# A helical minibinder against precorrin-2 dehydrogenase

The binder covers a mostly helical surface of precorrin-2 dehydrogenase from Priestia megaterium. The site runs from a patch rich in lysine and arginine, across an acidic and polar middle, to a region of exposed leucine, valine and phenylalanine. The binder meets it with two helices and the loop between them, 66 residues in all.

Target sequence: MYTVMLDLKGRSVLVVGGGTIATRRIKGFLQEGAAITVVAPTVSAEINEWEAKGQLRVKRKKVGEEDLLNVFFIVVATNDQAVNKFVKQHIKNDQLVNMASSFSDGNIQIPAQFSRGRLSLAISTDGASPLLTKRIKEDLSSNYDESYTQYTQFLYECRVLIHRLNVSKSRKHELLTEIIDDQYRLSLVKQREFLQQIEKYK

Starting binder sequence: SALEYALKYFQEQLVQRIKRLILVATGEHDPDGDISEKTRQKSIRILTEQIIEAIEVIIQLKKELQ

Modelled complex:
């Protein structure tokens, strides 16, 4: 399994199914700015609510071949074996497909994951233990806490600014290394002081 | 100016931290429901502390620009 990050912003995502599995997947996709369409005869109350708010589109029918066309990412979020078989028979080899009930029938796995601003972490045991995956996610979430959310934006901003300085590569490396330190992660005042410091090199 | 740049930066960070706090408070930060309530409460505290510090930094930067 090769690990990649998919940019779903503005991308078409088809969710086949309207139950608990589908609802959980949609929660994640909504935060990523995906253009979500749900195809199912019936959908959960949460999916109805999201549709009512204009956050996604619902087609209240069984999935058809026409629904699979021109979709960037297809997520089959149901245990219905007839639906899974139908989608498998009509997807093309070059489509991105996650099959929630069958790891071998799709080509994309959705790992346990969370983010802290620009820091993204994904955890998979490739089906060996969902319980271990959940434990590791909790441990990482506690250790890489919300202080990393602002801190990773600070690091990004500094990288942009430092790249523009008229100083040696060695000096740029020193500055980038200096800010990899808990004093900057834990103090916005220290971040401010550093931003003012590098302005003097302009 | 360096002060004007820093002020704009921290004002933007303040807005983003408030938006993040709302997501954590509503549980929307964890769509799979894997994160413990203890860790969620810790996140709320950290975000709140960062929002307060950002406001203090912004106030000081505005005084220096006068």
């Amino acid at each position: 399994m090769y690990t990649v990050m998919l940019d779903l912003k503005g991308r078409s995502v088809l969710v086949v199914g309207g139950g608990t599995i589908a609802t959980r997947r949609i929660k994640g996709f909504l935060q990523e700015g995906a253009a979500i369409t749900v195809v199912a005869p019936t959908v959960s109350a949460e999916i109805n609510e999201w549709e009512a708010k204009g956050q996604l589109r619902v087609k209240r029918k069984k999935v058809g071949e026409e629904d699979l066309l021109n979709v960037f990412f297809i997520v089959v979020a149901t245990n219905d074996q007839a639906v899974n078989k139908f989608v498998k028979q009509h997807i093309k080899n070059d489509q991105l497909v996650n099959m929630a009930s069958s790891f071998s029938d799709g080509n994309i796995q959705i790992p346990a994951q969370f983010s802290r601003g620009r820091l993204s972490l994904a955890i998979s045991t490739d089906g060996a233990s969902p319980l271990l995956t959940k434990r590791i996610k909790e441990d990482l979430s506690s250790n890489y806490d919300e202080s990393y959310t602002q801190y990773t934006q600070f690091l990004y901003e500094c990288r942009v600014l430092i790249h523009r300085l008229n100083v040696s590569k060695s000096r740029k490396h020193e500055l980038l290394t200096e800010i990899i330190d808990d004093q900057y992660r834990l103090s916005l005042v220290k971040q401010r002081e550093f931003l003012q410091q590098i302005e003097k090199y302009k | 100016s360096a002060l004007e740049y820093a002020l704009k930066y921290f004002q933007e960070q303040l807005v983003q931290r408030i938006k993040r706090l709302i997501l954590v408070a509503t549980g929307e930060h964890d769509p799979d429901g894997d994160i413990s309530e203890k860790t969620r409460q810790k996140s709320i505290r950290i975000l709140t502390e960062q929002i307060i510090e950002a406001i203090e930094v912004i106030i000081q930067l505005k005084k220096e620009l006068q």

Every structure here is a prediction, and every statement about binding is computed from those structures, with nothing measured. Each design mutates the parent sequence, meaning the best binder up to that point. Mutations are always in the binder. Residues numbered above 66 belong to the target, and lower numbers belong to the binder unless marked as the target's.

## The helices and loop across the site

Design 1 changes Val57 to Tyr and is predicted to bind far worse. In the second helix, valine rests against Leu188 and Arg192, whereas tyrosine meets Val189. The first helix also loses the contacts of Ala2 with Glu199 and of Tyr5 with Glu157. The ring may be too large for this spot, shifting how both helices sit.

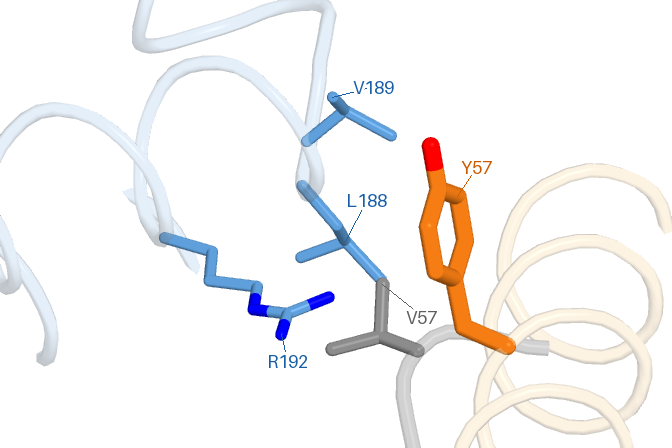
Val57 to Tyr near target Leu188, Val189 and Arg192, with the old side chain gray, the new one orange and target residues blue. The close-ups each come from a single predicted structure, whose polar contacts are dashed; a bond that most other predictions lack is treated as absent in the text.

Design 2 pairs Ala2 to Asn with Asp34 to Val, and the model finds it much less likely to bind. Position 2 still touches Glu199. In the loop, valine stays against Lys134 and Lys137 but cannot make aspartate's salt bridge to Lys137, and the bridge from Asp30 disappears too. Lost charge pairing is a plausible cause, though neither mutation is tested alone.

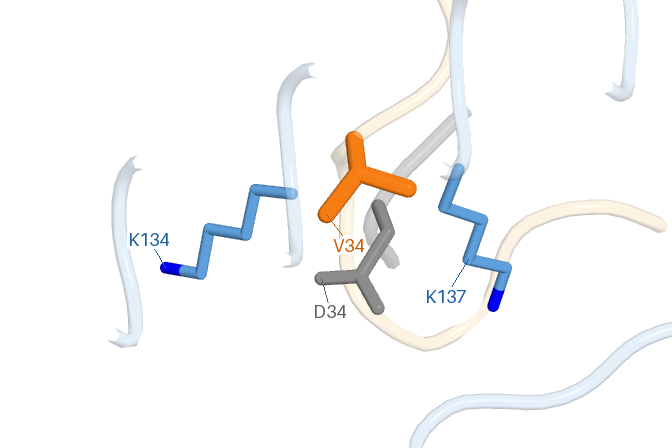
Asp34 to Val beside target Lys134 and Lys137.

With Tyr9 to Ser and Glu53 to Asn, design 3 has far worse predicted binding. Tyr9, in the first helix, lies against Glu157 and Leu195 and hydrogen bonds to the Phe154 backbone; serine offers only a hydrogen bond to Glu157. Glu53, in the second helix, bonds to the backbone of Leu188 and Val189, while the shorter asparagine merely touches Leu188. Either loss of reach could be costly.

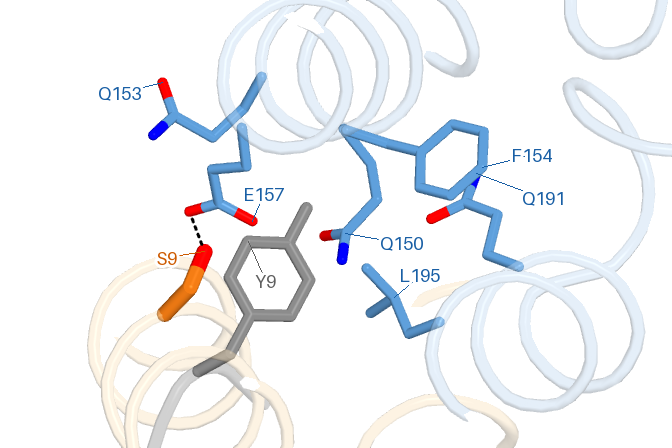
Tyr9 to Ser among target residues including Phe154, Glu157 and Leu195.

Design 4 combines Pro31 to Tyr, Lys38 to Glu and Val57 to Gln, and is predicted to bind worse. Tyrosine keeps proline's contacts with target Lys27 and Gly28 and adds a hydrogen bond to target Gln31. Position 38 has no lasting contact either way. Gln57 touches Val189 and bonds to Arg192 but leaves Leu188, and Phe10 loses Gln191 and Leu195. The new polar bonds may not repay the lost packing.

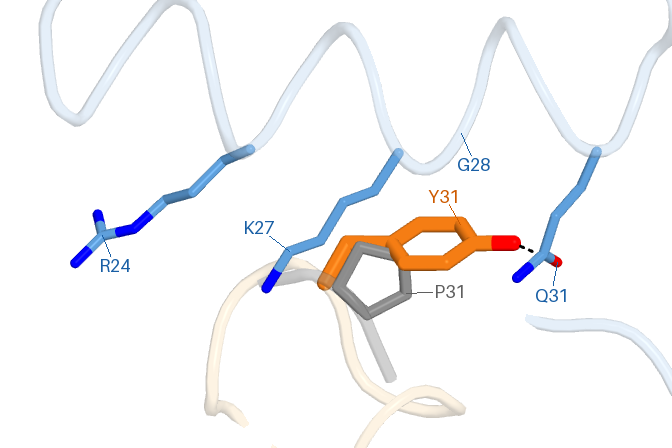
Pro31 to Tyr beside target Arg24, Lys27, Gly28 and Gln31.

Design 5 changes Arg17 to Leu and is more likely to bind, by the model. Arginine touches Thr149 and Gln150 from the first helix, and leucine keeps only Gln150. However, Arg20 now takes up Thr149 and hydrogen bonds to the Ser115 backbone. Removing a long, positive neighbor one turn away may let Arg20 settle. This design becomes the parent sequence.

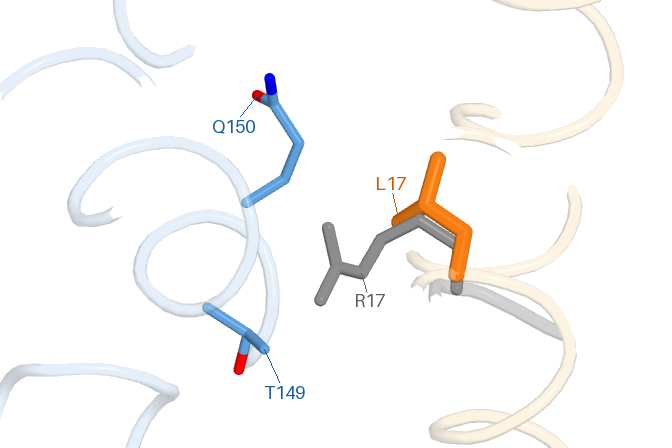
Arg17 to Leu beside target Thr149 and Gln150.

Ile55 to Thr and Gln60 to Glu, in design 6, leave predicted binding about the same. Both sit in the second helix, where position 55 makes no consistent target contact and position 60 only grazes Arg192, before and after. The salt bridge from Glu64 to Arg192 is lost at no evident cost.

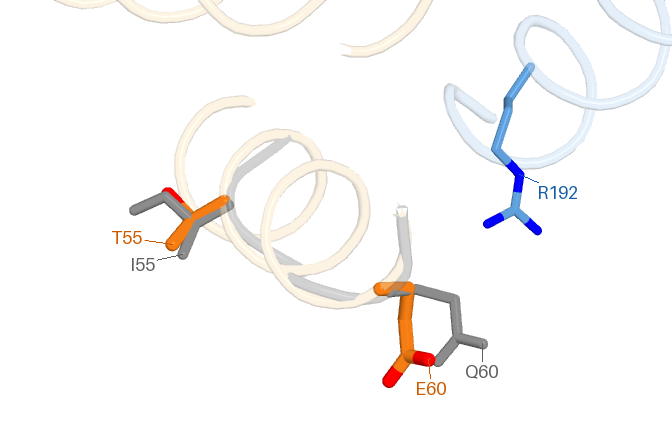
Gln60 to Glu and Ile55 to Thr, shown with target Arg192.

## The acidic middle and the neighboring loop

Design 7 carries Arg20 to Lys, Glu28 to Thr and Ser43 to Arg, and the model rates it less likely to bind. Lys20 gives up arginine's bond to Ser115, contact with Thr149 and salt bridge to Glu146. Thr28 loses a backbone hydrogen bond to target Gln31. Arg43, in the second helix, pairs with Glu146 but sits near the positive Arg116. It may compete with Lys20 for the same acid, though the effects cannot be separated.

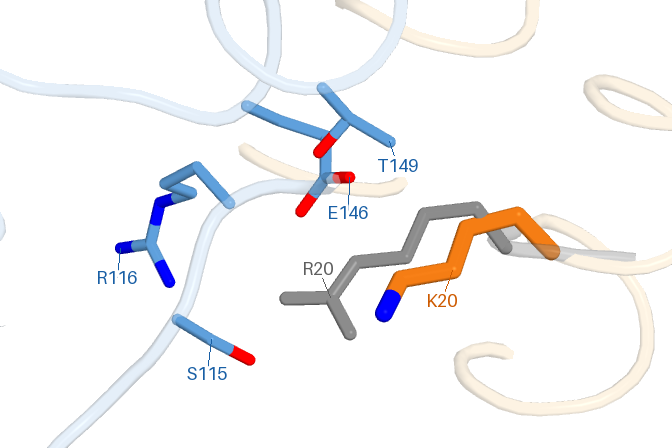
Arg20 to Lys with target Ser115, Arg116, Glu146 and Thr149.

Design 8, with Glu28 to Gly and Ser43 to Asn, is predicted to bind about as well as the parent sequence. Glycine preserves the hydrogen bond to target Gln31, which comes from the binder's backbone and needs no side chain. Asn43 stays against Glu146 and adds a bond to its backbone, with no net benefit.

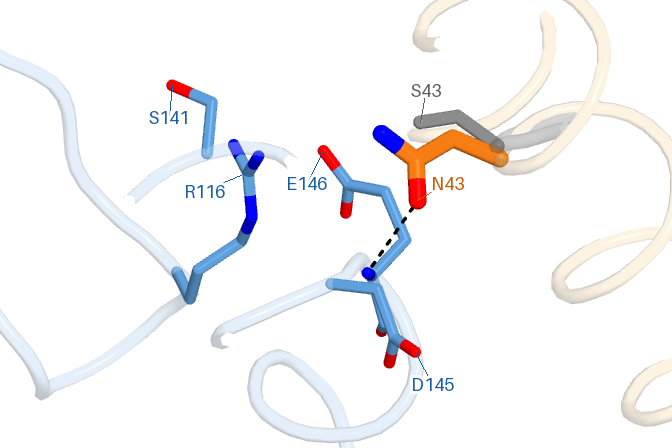
Ser43 to Asn with target Arg116, Ser141, Asp145 and Glu146.

In design 9, Leu23 to Arg, Pro31 to Asp and Gln41 to Asn make little difference to predicted binding. Arg23 only brushes target Gln31, and position 41 remains without a stable partner. Asp31 makes faint contact where proline rests on target Lys27 and Gly28. Arg20 also loses its Ser115 bond, suggesting that this bond alone is not decisive.

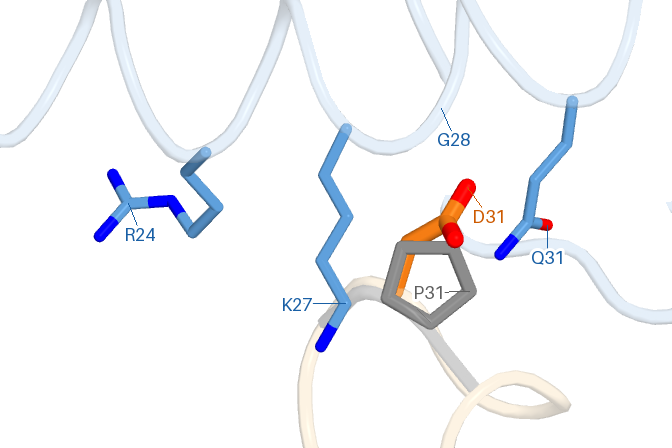
Pro31 to Asp near target Arg24, Lys27, Gly28 and Gln31.

Design 10 makes Glu28 to Asn and Pro31 to His, and is about equally likely to bind, by the model. Asn28 retains the backbone bond to target Gln31, and histidine takes proline's place against target Lys27 and Gly28. This part of the loop appears to accept varied side chains.

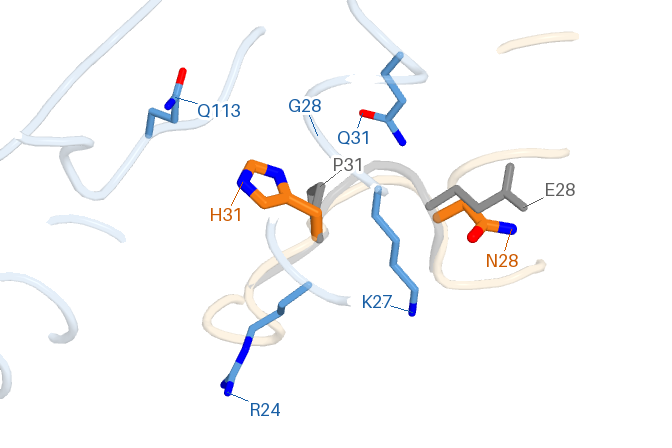
Pro31 to His and Glu28 to Asn, with target residues including Lys27, Gly28 and Gln31.

For design 11, Arg20 to Lys with Glu56 to Ile, the prediction is essentially unchanged. Position 56 has no regular contact with the target. Lys20 loses Ser115 and Thr149 but, unlike in design 7, keeps the salt bridge to Glu146. The comparison suggests that charge pairing is the main job of position 20.

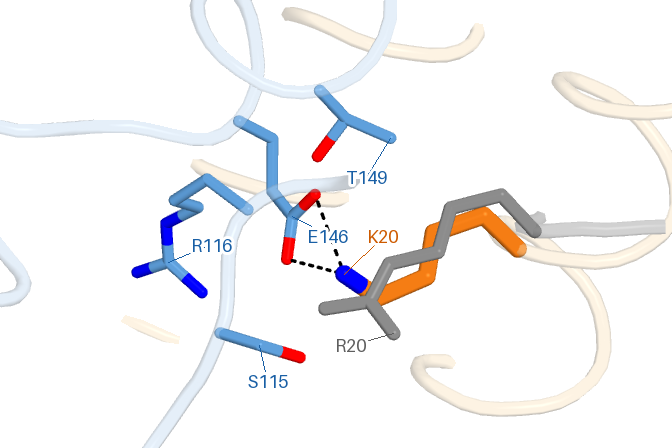
Arg20 to Lys beside target Ser115, Arg116, Glu146 and Thr149.

## The helix faces and the loop's edges

Design 12 brings together Tyr9 to Leu, Ser36 to Arg and Leu61 to Pro, and is predicted to bind far worse. Leu9 keeps Glu157 but loses Phe154 and Leu195. Arg36 retains the backbone bond to Glu138 and replaces serine's side-chain bond with a salt bridge. Pro61 loses leucine's contact with Arg192 and, lacking a backbone amide hydrogen, may distort the second helix. Positions 9 and 61 are the likelier causes, though neither is isolated.

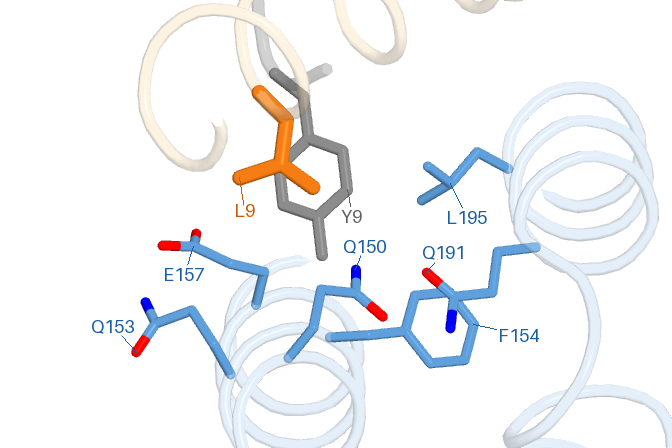
Tyr9 to Leu among target residues including Phe154, Glu157 and Leu195.

His29 to Asp, alone in design 13, has no clear effect on predicted binding. In the loop, histidine only skims target Gln31, while aspartate lies near the similarly charged Glu146. Any repulsion seems small or offset.

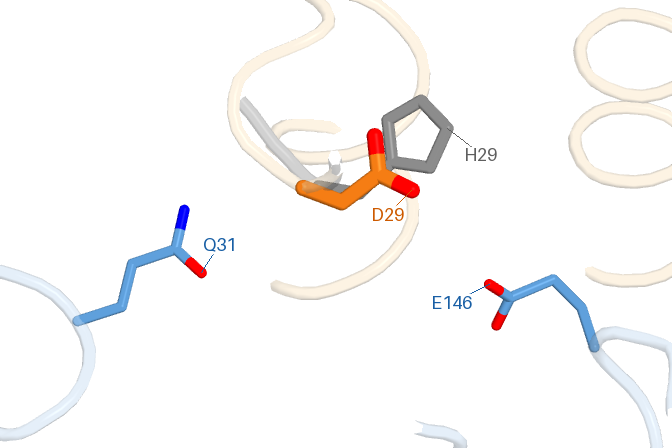
His29 to Asp with target Gln31 and Glu146.

Design 14 joins Ser43 to Gly with Val57 to Ile, and the model finds it slightly more likely to bind. Glycine largely gives up serine's contact with Glu146. Ile57 stays on Leu188 and Val189 but leaves Arg192. A branched hydrocarbon may suit that nonpolar patch better than the tyrosine or glutamine tried earlier, but the gain could come from either mutation. Both enter the parent sequence.

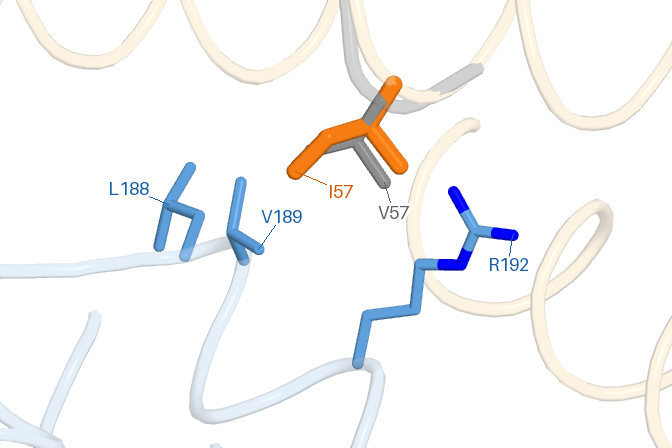
Val57 to Ile beside target Leu188, Val189 and Arg192.

Design 15 changes Gln60 to Glu and is predicted to bind about the same. A hydrogen bond to Arg192 becomes a salt bridge. Water may solvate these charges well enough that pairing them adds little.

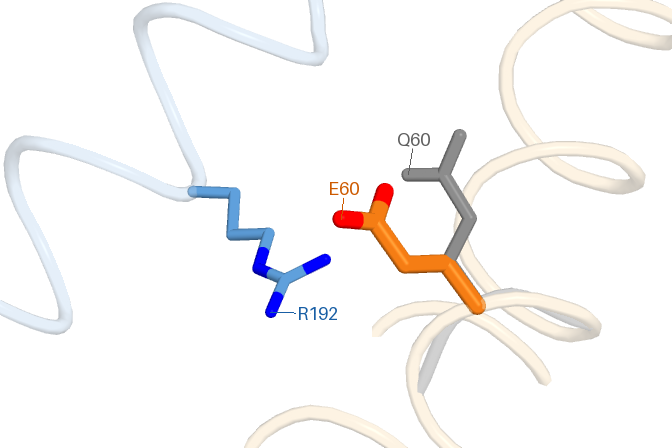
Gln60 to Glu beside target Arg192.

Arg20 to Asp, Val24 to Lys and Asp32 to Glu make design 16 much less likely to bind, by the model. Asp20 loses the Glu146 salt bridge and the Ser115 bond, and hardly reaches Thr149. Lys24 adds a salt bridge to valine's contact with Glu146, but lies near Arg116. Glu32 touches target Arg24 and pairs with target Arg25. These additions do not rescue the design, and the charge reversal at position 20 is a likely, unproven cause.

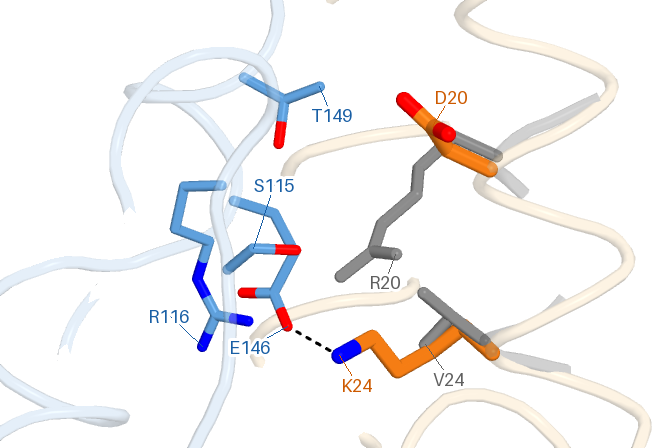
Arg20 to Asp and Val24 to Lys, with target Ser115, Arg116, Glu146 and Thr149.

## Around target Phe154 and Glu138

Design 17 carries Tyr9 to Trp, His29 to Asp and Gln60 to Glu, and is predicted to bind slightly better. Tryptophan drops tyrosine's hydrogen bond to Gln150, keeps Glu157 and Leu195, and extends over Gln153 and Phe154. Asp29 again lies near Glu146, and Glu60 only grazes Arg192 where glutamine bonds to it. Those two mutations are neutral alone in earlier backgrounds, which points toward the larger ring. All three pass into the parent sequence.

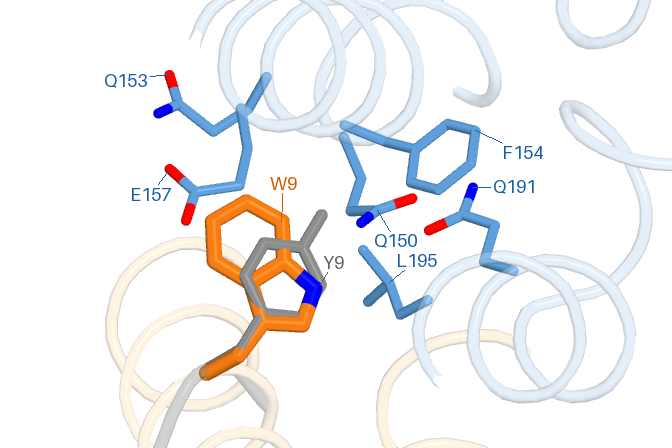
Tyr9 to Trp with target residues including Gln153, Phe154, Glu157 and Leu195.

Design 18, Ser36 to His, is level with the parent sequence in predicted binding. The backbone hydrogen bond to Glu138 survives, and histidine rests against that residue in place of serine's side-chain bond. The hydroxyl appears replaceable, but serine stays.

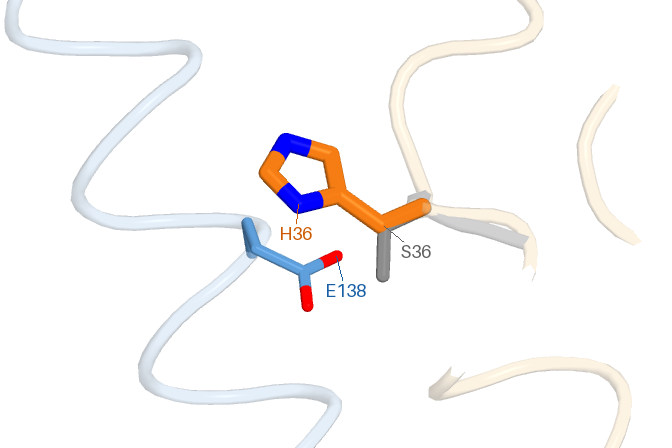
Ser36 to His beside target Glu138.

Design 19 changes Trp9 to Tyr and is less likely to bind, by the model. Tyrosine still meets Phe154, Glu157 and Leu195 but misses Gln153, and Tyr5 loses its hydrogen bond to Glu157. With Asp29 and Glu60 held constant, this isolates the advantage of tryptophan, plausibly its broader packing surface. Trp9 is retained.

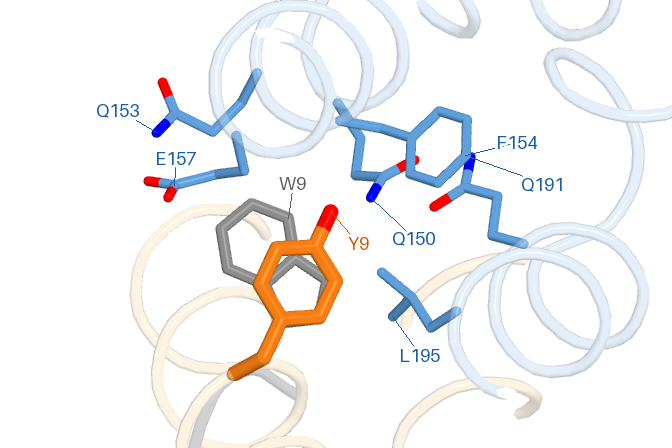
Trp9 to Tyr with target residues including Gln153, Phe154, Glu157 and Leu195.

## The whole interface

The best overall is design 17, which differs from the start by Tyr9 to Trp, Arg17 to Leu, His29 to Asp, Ser43 to Gly, Val57 to Ile and Gln60 to Glu. It is predicted to bind far better than the starting binder, and its interface is modelled with confidence.

Final binder sequence: SALEYALKWFQEQLVQLIKRLILVATGEDDPDGDISEKTRQKGIRILTEQIIEAIEIIIELKKELQ

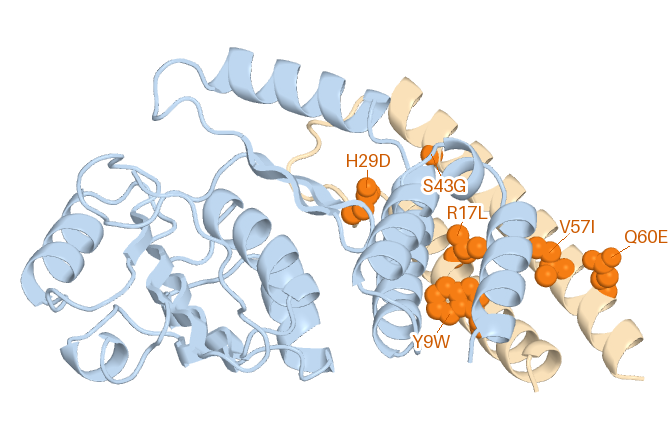
The final complex, with the target pale blue, the binder pale orange and side chains that differ from the start as orange spheres.

On the first helix, the predictions favor a large aromatic at position 9, tryptophan over tyrosine, spanning Gln153, Phe154, Glu157 and Leu195. They also favor leucine over arginine at position 17, beside Gln150. Single mutations support both preferences. Combined mutations suggest that position 20 needs a positive side chain able to reach Glu146.

On the second helix, the favored designs keep Glu53 bonded to the backbone of Leu188 and Val189, isoleucine or valine at position 57 against the same patch, and Leu61 against Arg192. In the loop, they keep Asp30 and Asp34 paired with Lys137, and the backbone of position 36 bonded to Glu138. Positions 28, 29, 31, 36 and 60 tolerate some variety.

The changes to avoid, judged mostly from combined mutations, are a small or nonaromatic residue at 9, an acid at 20, loss of the acid at 34, asparagine at 53, a bulky ring or polar side chain at 57, and proline within the second helix. An extra hydrogen bond or salt bridge is not in itself enough to improve predicted binding.